Researcher: The target is hemerythrin from Desulfoluna.

Target sequence: MVSMLNWTDDMLVHIDEIDDQHRNLFLLINRLIIHKRNQGRREELMDLIRVLVAFAQTHFRTEDHHMAETSYPLAMVHSKEHLKFTERIKEFATDYEKGVEDLSDKMLSFLRVWWTTHVAGSDKKFATYLRNEGYIP

Starting minibinder sequence: VKPLSPRQYQRRLRESRGSPAFRAERAEARAGIAEILRTMRDGGIAETEEERRQEDRFLASIR

Folding the sequences together gives this model.
Amino acid sequence: MVSMLNWTDDMLVHIDEIDDQHRNLFLLINRLIIHKRNQGRREELMDLIRVLVAFAQTHFRTEDHHMAETSYPLAMVHSKEHLKFTERIKEFATDYEKGVEDLSDKMLSFLRVWWTTHVAGSDKKFATYLRNEGYIP
Amino acid sequence: VKPLSPRQYQRRLRESRGSPAFRAERAEARAGIAEILRTMRDGGIAETEEERRQEDRFLASIR
């Protein structure tokens, strides 16, 4: 049984735009867990993939802009993680068209790891940098 | 993108927070998420009442 993600306040980076986008991804991942648990309809996965593509375009542009404005030293390493996400989501769209049967499992496996390593990891490192350099309180 | 000092960056954050464009963009993104959740609920996916309430509270926390 796959556990739901838990939101904790220590995930906040305290930039409203970024925090809202992280909340949106959190909702999407937990809804995918519910969908998989209840053997939801396959075509709903494509609806989710489309929303994830739009999320990636907006969210990574937002984060890249903030990293550039604040001269974040690890901006390039951080942005490579964004590219990996975008490439994987596009692969899910291709997998959907090919009729891959375990697609929801592949999506969950990727998104849970990415949430832990990127949102709870790399984005928190960026927030720590911002606080240490005086960009945010 | 032009690098900002910490003071300049904090000012940009405050100014963007009050802008109608920022609020409209947030509302549009949230509406897209709400639509997906509604479609999946209507498709007969059996979430628990607690899970539904959690989703609804999270969507309502746009402020």
């Amino acid at each position: 049984m796959v556990s739901m993600l838990n939101w904790t306040d220590d995930m906040l980076v305290h930039i409203d735009e970024i925090d809202d986008q992280h909340r949106n991804l959190f909702l999407l991942i937990n809804r995918l867990i519910i969908h998989k648990r209840n053997q939801g309809r396959r075509e709903e996965l494509m609806d989710l993939i489309r929303v994830l593509v739009a999320f990636a375009q907006t969210h990574f542009r937002t984060e890249d802009h903030h990293m550039a404005e604040t001269s974040y030293p690890l901006a390039m390493v951080h942005s490579k993680e964004h590219l990996k996400f975008t490439e994987r989501i596009k692969e899910f769209a291709t997998d959907y068209e090919k009729g891959v049967e375990d697609l929801s499992d592949k999506m969950l496996s990727f998104l849970r790891v990415w949430w832990t390593t990127h949102v709870a990891g790399s984005d928190k490192k960026f927030a720590t940098y911002l606080r240490n350099e005086g960009y945010i309180p | 993108v032009k690098p900002l000092s910490p003071r300049q960056y904090q000012r940009r954050l405050r100014e963007s927070r009050g802008s109608p464009a920022f609020r409209a963009e947030r509302a549009e993104a949230r509406a897209g998420i709400a639509e997906i959740l509604r479609t999946m609920r209507d498709g007969g996916i059996a979430e628990t009442e607690e899970e539904r309430r959690q989703e609804d509270r999270f969507l309502a926390s746009i402020r």

Modeller: All structures and binding effects here are computed, not measured.

Researcher: What does p.Pro6Lys + p.Ala46Pro do to the binder in the first trial?

Modeller: It ranks about the same, so the parent sequence stays. Lys6 keeps proline's contacts with target Gly134 and Tyr135 and also reaches Glu133. Pro46 loses alanine's backbone hydrogen bond to target Asn38, but neighbouring binder Ile45 forms one instead, which may compensate.

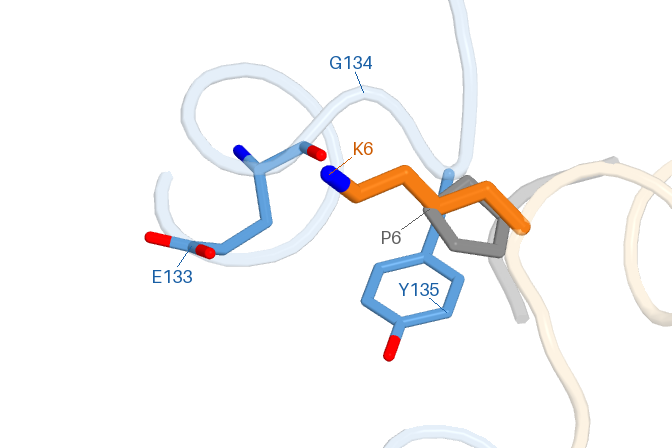
Close-up of p.Pro6Lys, with the old side chain gray, the new one orange, and target Glu133, Gly134 and Tyr135 blue. Dashes in these pictures mark polar contacts in a single prediction; the text follows the consensus of the predictions, so the two can differ.

Researcher: What about p.Leu4His + p.Leu59Ile?

Modeller: Predicted binding is weaker. His4 retains the backbone hydrogen bond to target Glu69 and adds one to Tyr135, while Ile59 meets target Leu27 as leucine does. Binder Glu55 loses its contact with that same Leu27, but other contacts appear, so the cause is unclear.

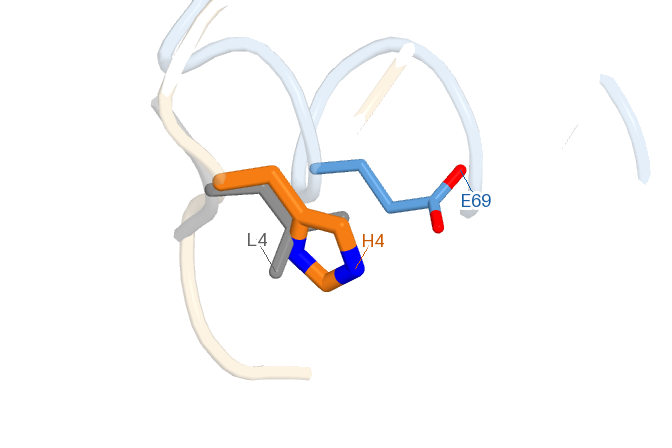
The p.Leu4His mutation beside target Glu69.

Researcher: How does p.Tyr9Arg + p.Phe22Leu fare?

Modeller: It ranks far worse. In the parent sequence, Tyr9 in helix 1 hydrogen-bonds to target His66 and nestles against Glu69, Thr70 and Tyr135, while Phe22 in helix 2 touches target Glu17. The variant cannot be placed reliably on the target. Arginine may be a poor substitute for a flat ring with a hydroxyl, though either mutation could contribute.

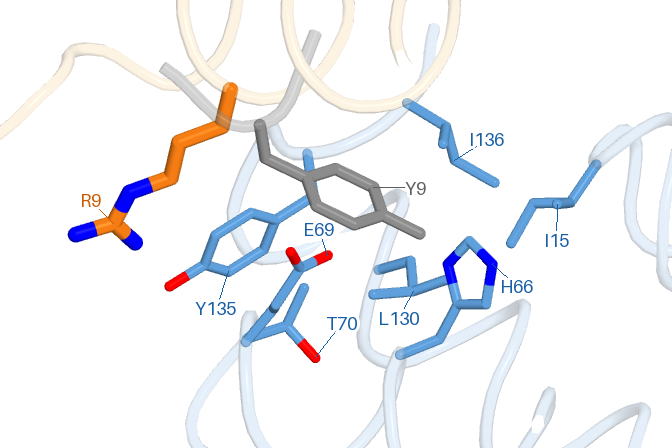
The p.Tyr9Arg mutation, laid onto the parent sequence's pose, near target His66, Glu69, Thr70 and Tyr135.

Researcher: And p.Pro3Val + p.Glu55Lys?

Modeller: Computed binding goes down. Loop position 3 only grazes the target with either residue. Glu55, in binder helix 3, lies against target Leu27 and forms a salt bridge with Arg31, whereas Lys55 holds no lasting contact. Reversing the charge beside that arginine is the likelier cause.

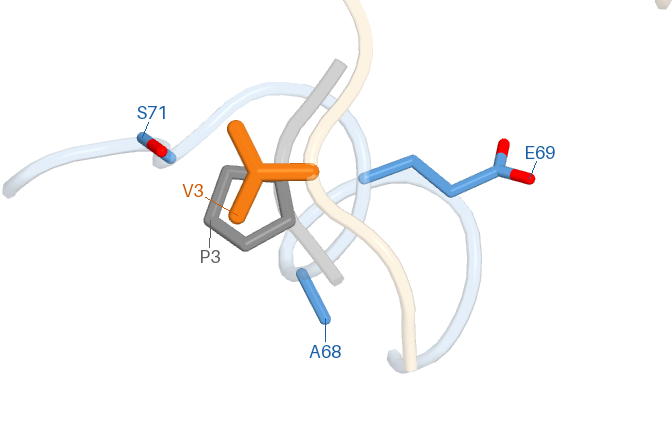
The p.Pro3Val mutation near target Ala68, Glu69 and Ser71.

Researcher: What happens with p.Val1Asn + p.Glu51Tyr?

Modeller: Predicted binding is essentially unchanged, and neither mutation is kept. Asn1 still touches target Ala68 but leaves His65 and Glu69. In helix 3, Tyr51 gives up the salt bridge to target Arg37, gaining contacts with Leu27 and Asn30 and a hydrogen bond to the Leu27 backbone. The gains and losses may cancel.

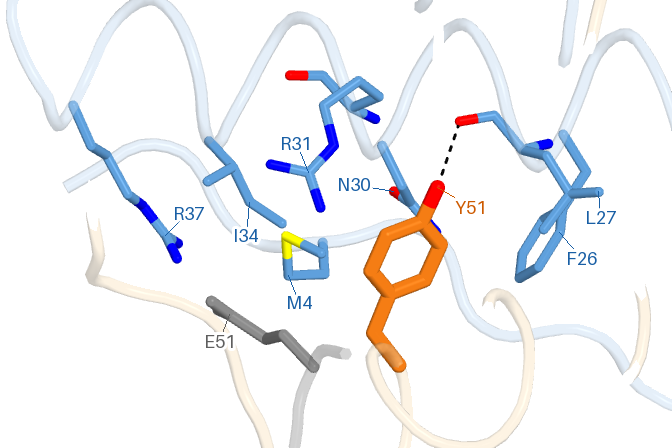
The p.Glu51Tyr mutation among target Met4, Leu27, Asn30, Ile34 and Arg37.

Researcher: How does p.Leu4Ala + p.Glu51Asp compare?

Modeller: It is less likely to bind, by the model. Ala4 keeps the backbone hydrogen bond to target Glu69 but loses leucine's packing there. Asp51 preserves the contacts with target Met4 and Ile34 and the salt bridge to Arg37. The lost packing may matter, although a cost from the shorter acid cannot be excluded.

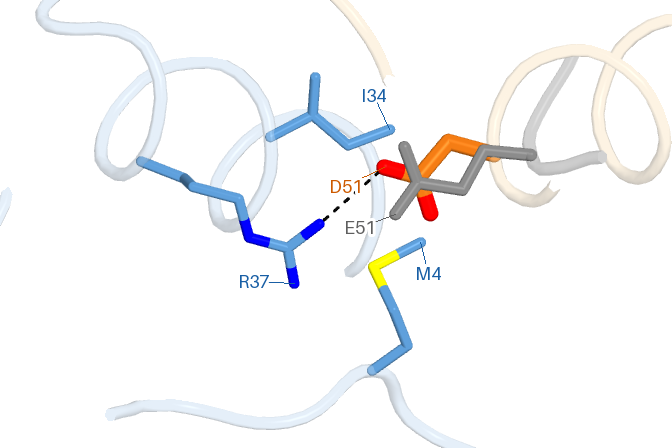
The p.Glu51Asp mutation with target Met4, Ile34 and Arg37.

Researcher: What comes of p.Glu25Asp + p.Ile36Leu?

Modeller: This variant is predicted to bind more tightly and becomes the parent sequence. Both positions lie in helix 2, where residue 25 has no stable target contact before or after. Leu36 keeps isoleucine's contacts with target Asp47 and Val51 and adds Leu48. Leucine branches farther from the backbone and generally suits helices, so it may fit this largely hydrophobic patch better, but the trial does not separate the mutations.

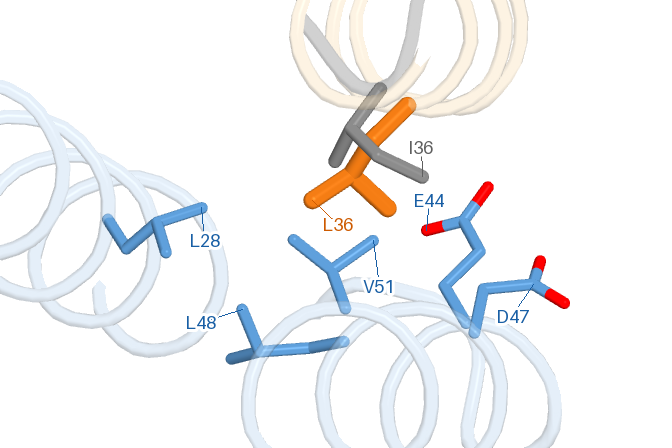
The p.Ile36Leu mutation facing target Asp47, Leu48 and Val51.

Researcher: On that parent sequence, what does p.Tyr9Arg + p.Leu13Asn do?

Modeller: Computed binding drops sharply, and no dependable bound arrangement emerges. Binder Leu13 only brushes target Ile15, His66 and Ile136, whereas Tyr9 supplies both packing and a hydrogen bond. Arg9 now accompanies a large loss with a different partner mutation, which strengthens the inference that the tyrosine matters.

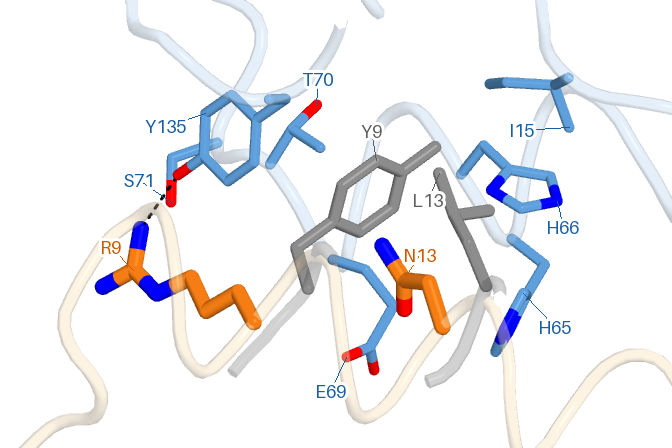
The p.Tyr9Arg + p.Leu13Asn mutations near target Ile15, His66, Glu69 and Tyr135.

Researcher: What about p.Met40Arg + p.Ile45Thr?

Modeller: The pair ranks worse. Met40, in helix 2, rests against target Arg31, His35 and Glu44. Arg40 loses His35 and brings a positive charge close to Arg31. In the following loop, Thr45 touches target Asn38 just as isoleucine does, so repulsion at position 40 is the more plausible explanation.

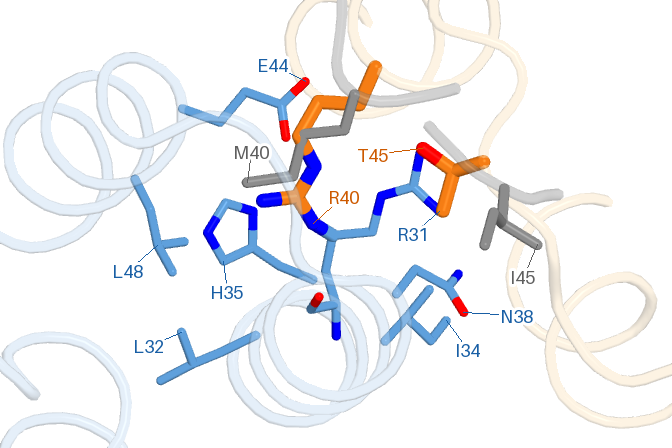
The p.Met40Arg + p.Ile45Thr mutations with target Arg31, His35, Asn38 and Glu44.

Researcher: And p.Pro6Gln + p.Glu55Val?

Modeller: Predicted binding is much weaker. Gln6 stays against target Gly134 and Tyr135 and adds a hydrogen bond to the Glu133 backbone. Val55, however, loses both the contact with target Leu27 and the salt bridge to Arg31. A short, uncharged side chain probably cannot do glutamate's job here.

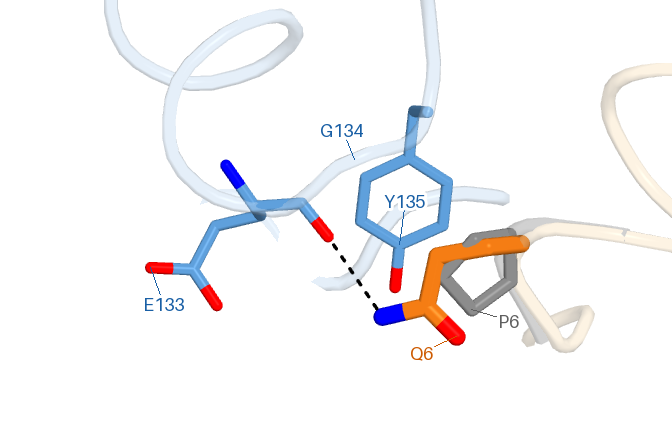
The p.Pro6Gln mutation beside target Glu133, Gly134 and Tyr135.

Researcher: How does p.Leu4Lys + p.Ile33His turn out?

Modeller: By the model, it is far less likely to bind. Lys4 keeps leucine's interactions with target Glu69 and adds a salt bridge. In helix 2, Ile33 sits against target Asn24 and Leu28, but His33 finds no steady partner. Farther along, binder Leu36 loses target Leu48, and binder Met40 loses target His35 and Glu44. This suggests that a polar ring at position 33 unsettles the helix's hydrophobic face.

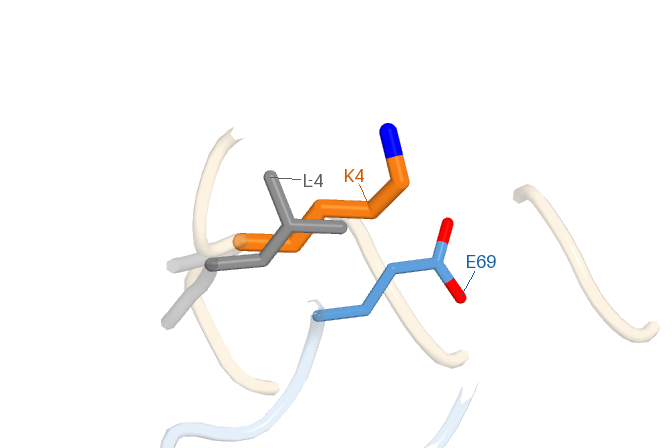
The p.Leu4Lys mutation next to target Glu69.

Researcher: What is the result of p.Glu51Asp + p.Glu55Asn?

Modeller: It ranks far below the parent sequence. Asp51 again keeps glutamate's contacts. Asn55 still touches target Leu27 but, being neutral, forms no salt bridge with Arg31. That points to the charge at position 55, although Asp51 also appears in an earlier variant that ranks worse and may share the responsibility.

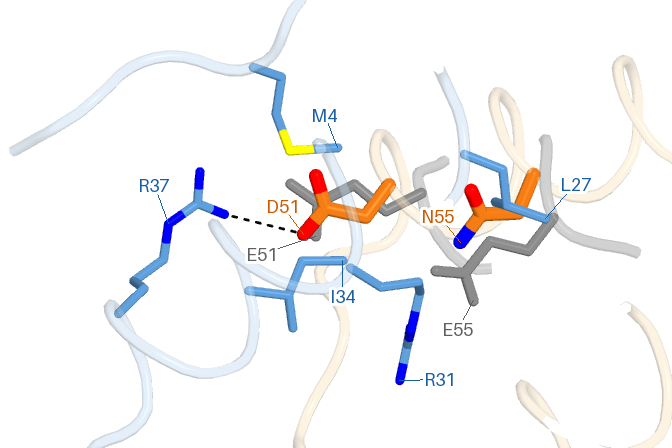
The p.Glu51Asp + p.Glu55Asn mutations with target Met4, Leu27, Arg31, Ile34 and Arg37.

Researcher: What does p.Pro6Leu + p.Ala29Arg give?

Modeller: It is predicted to bind more weakly. Leu6 touches target Gly134 and Tyr135 as proline does, and position 29 in helix 2 stays at the fringe of the interface. Binder Gln10 no longer leans on target Tyr135, but otherwise the contacts explain little.

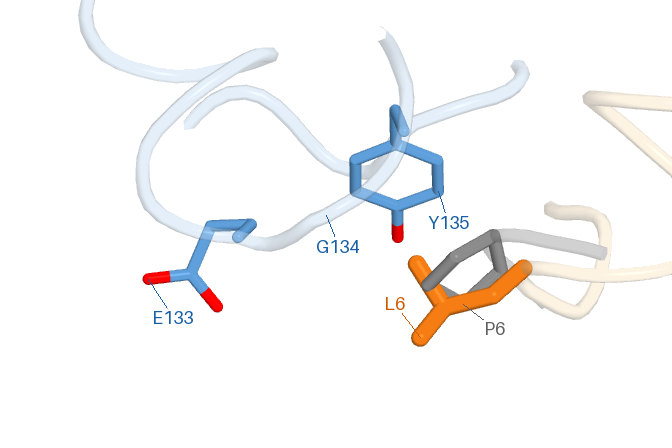
The p.Pro6Leu mutation near target Glu133, Gly134 and Tyr135.

Researcher: And p.Lys2Ser + p.Tyr9Pro?

Modeller: Computed binding falls steeply, and the binder's placement becomes uncertain. Lys2, in the opening loop, only skims target Glu69, so position 9 is the likelier cause. Proline removes the ring and the hydrogen bond to target His66, and, lacking a backbone amide hydrogen, it may also distort helix 1.

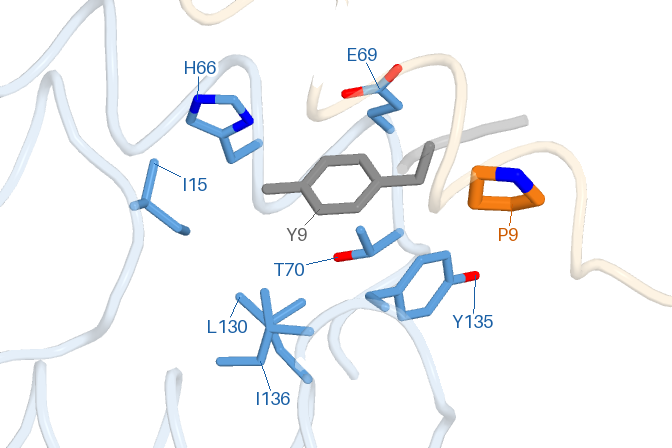
The p.Tyr9Pro mutation among target His66, Glu69, Thr70 and Tyr135.

Researcher: What happens with p.Phe22Ile + p.Ile45Ala?

Modeller: Computed binding goes up, and both mutations join the parent sequence. Ile22 gives up phenylalanine's contacts with target Asp16 and Glu17. Ala45 trades packing against target Asn38 for a backbone hydrogen bond to Arg31. Meanwhile, binder Arg26 gains contact with target Asp16, and binder Arg30 hydrogen-bonds to target Asn24 and the Asp20 backbone. The smaller side chains may let helix 2 and its loop settle differently, though neither mutation can be credited alone.

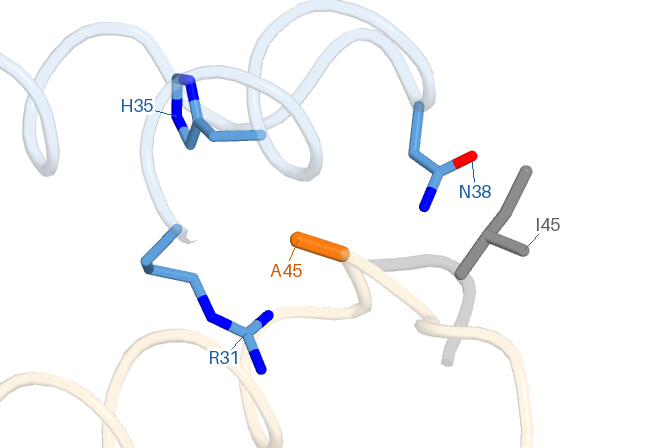
The p.Ile45Ala mutation with target Arg31, His35 and Asn38.

Researcher: From there, how does p.Ala21Glu + p.Thr39Arg fare?

Modeller: It ranks worse. In helix 2, position 21 makes no lasting target contact either way. Thr39 has only glancing contact with target Glu44, and Arg39 is similarly loose against Glu44 and Asp47. Binder Arg30 loses its hydrogen bond to the target Asp20 backbone, so the effect may be indirect.

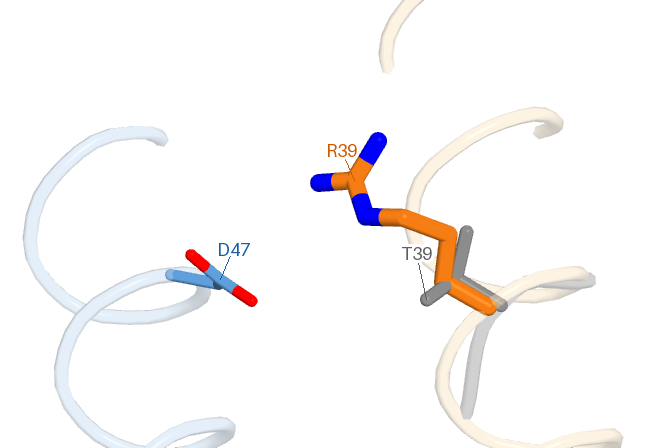
The p.Thr39Arg mutation near target Asp47.

Researcher: What about p.Thr39Arg + p.Ile62Val?

Modeller: Predicted binding is weaker. Arg39 now forms a salt bridge with target Asp47, while Val62, in the binder's tail, loses isoleucine's faint contact with target Asp20. Binder Arg30 again loses its bond to the Asp20 backbone, and binder Ile33 loses a contact with target Leu27. Arg39 may shift helix 2 in both trials, but it is never tested alone.

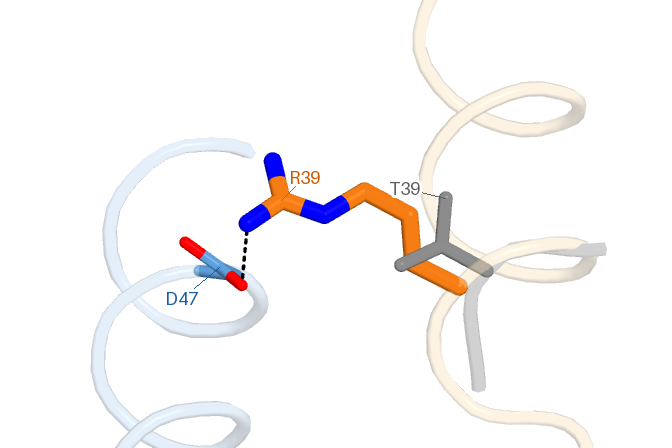
The p.Thr39Arg mutation and target Asp47.

Researcher: Which design ranks best overall?

Modeller: The one carrying p.Phe22Ile + p.Glu25Asp + p.Ile36Leu + p.Ile45Ala. It ranks far better than the start, and its interface is predicted with confidence.

Final sequence: VKPLSPRQYQRRLRESRGSPAIRADRAEARAGIAELLRTMRDGGAAETEEERRQEDRFLASIR

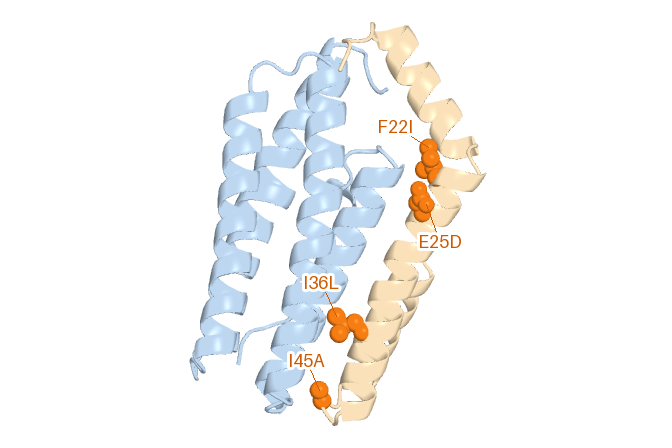
The whole final complex, with the target pale blue, the binder pale orange, and side chains that differ from the start as orange spheres.

Researcher: So what does this target want from a binder?

Modeller: Because the mutations come in pairs, the lessons for single positions are inferences. In helix 1, the predictions favor tyrosine at position 9, hydrogen-bonded to target His66 and lying against Thr70 and Tyr135. In helix 2, they favor a nonpolar face of Ile33, Leu36 and Met40 along target Leu28, Leu48, Val51 and His35, with binder Arg26 and Arg30 meeting the polar patch of target Asp16, Asp20 and Asn24. The smaller Ile22 and Ala45 are favored together.

In helix 3, they favor glutamate at position 55, paired with target Arg31, while binder Phe58 and Leu59 cover target Leu27. Position 51 appears to tolerate tyrosine as well as glutamate.

The predictions argue against arginine or proline at position 9, histidine at 33, arginine at 39 or 40, and removing the acid at 55. A new salt bridge or hydrogen bond elsewhere does not rescue predicted binding when the contacts of Ile33 or Glu55 are lost.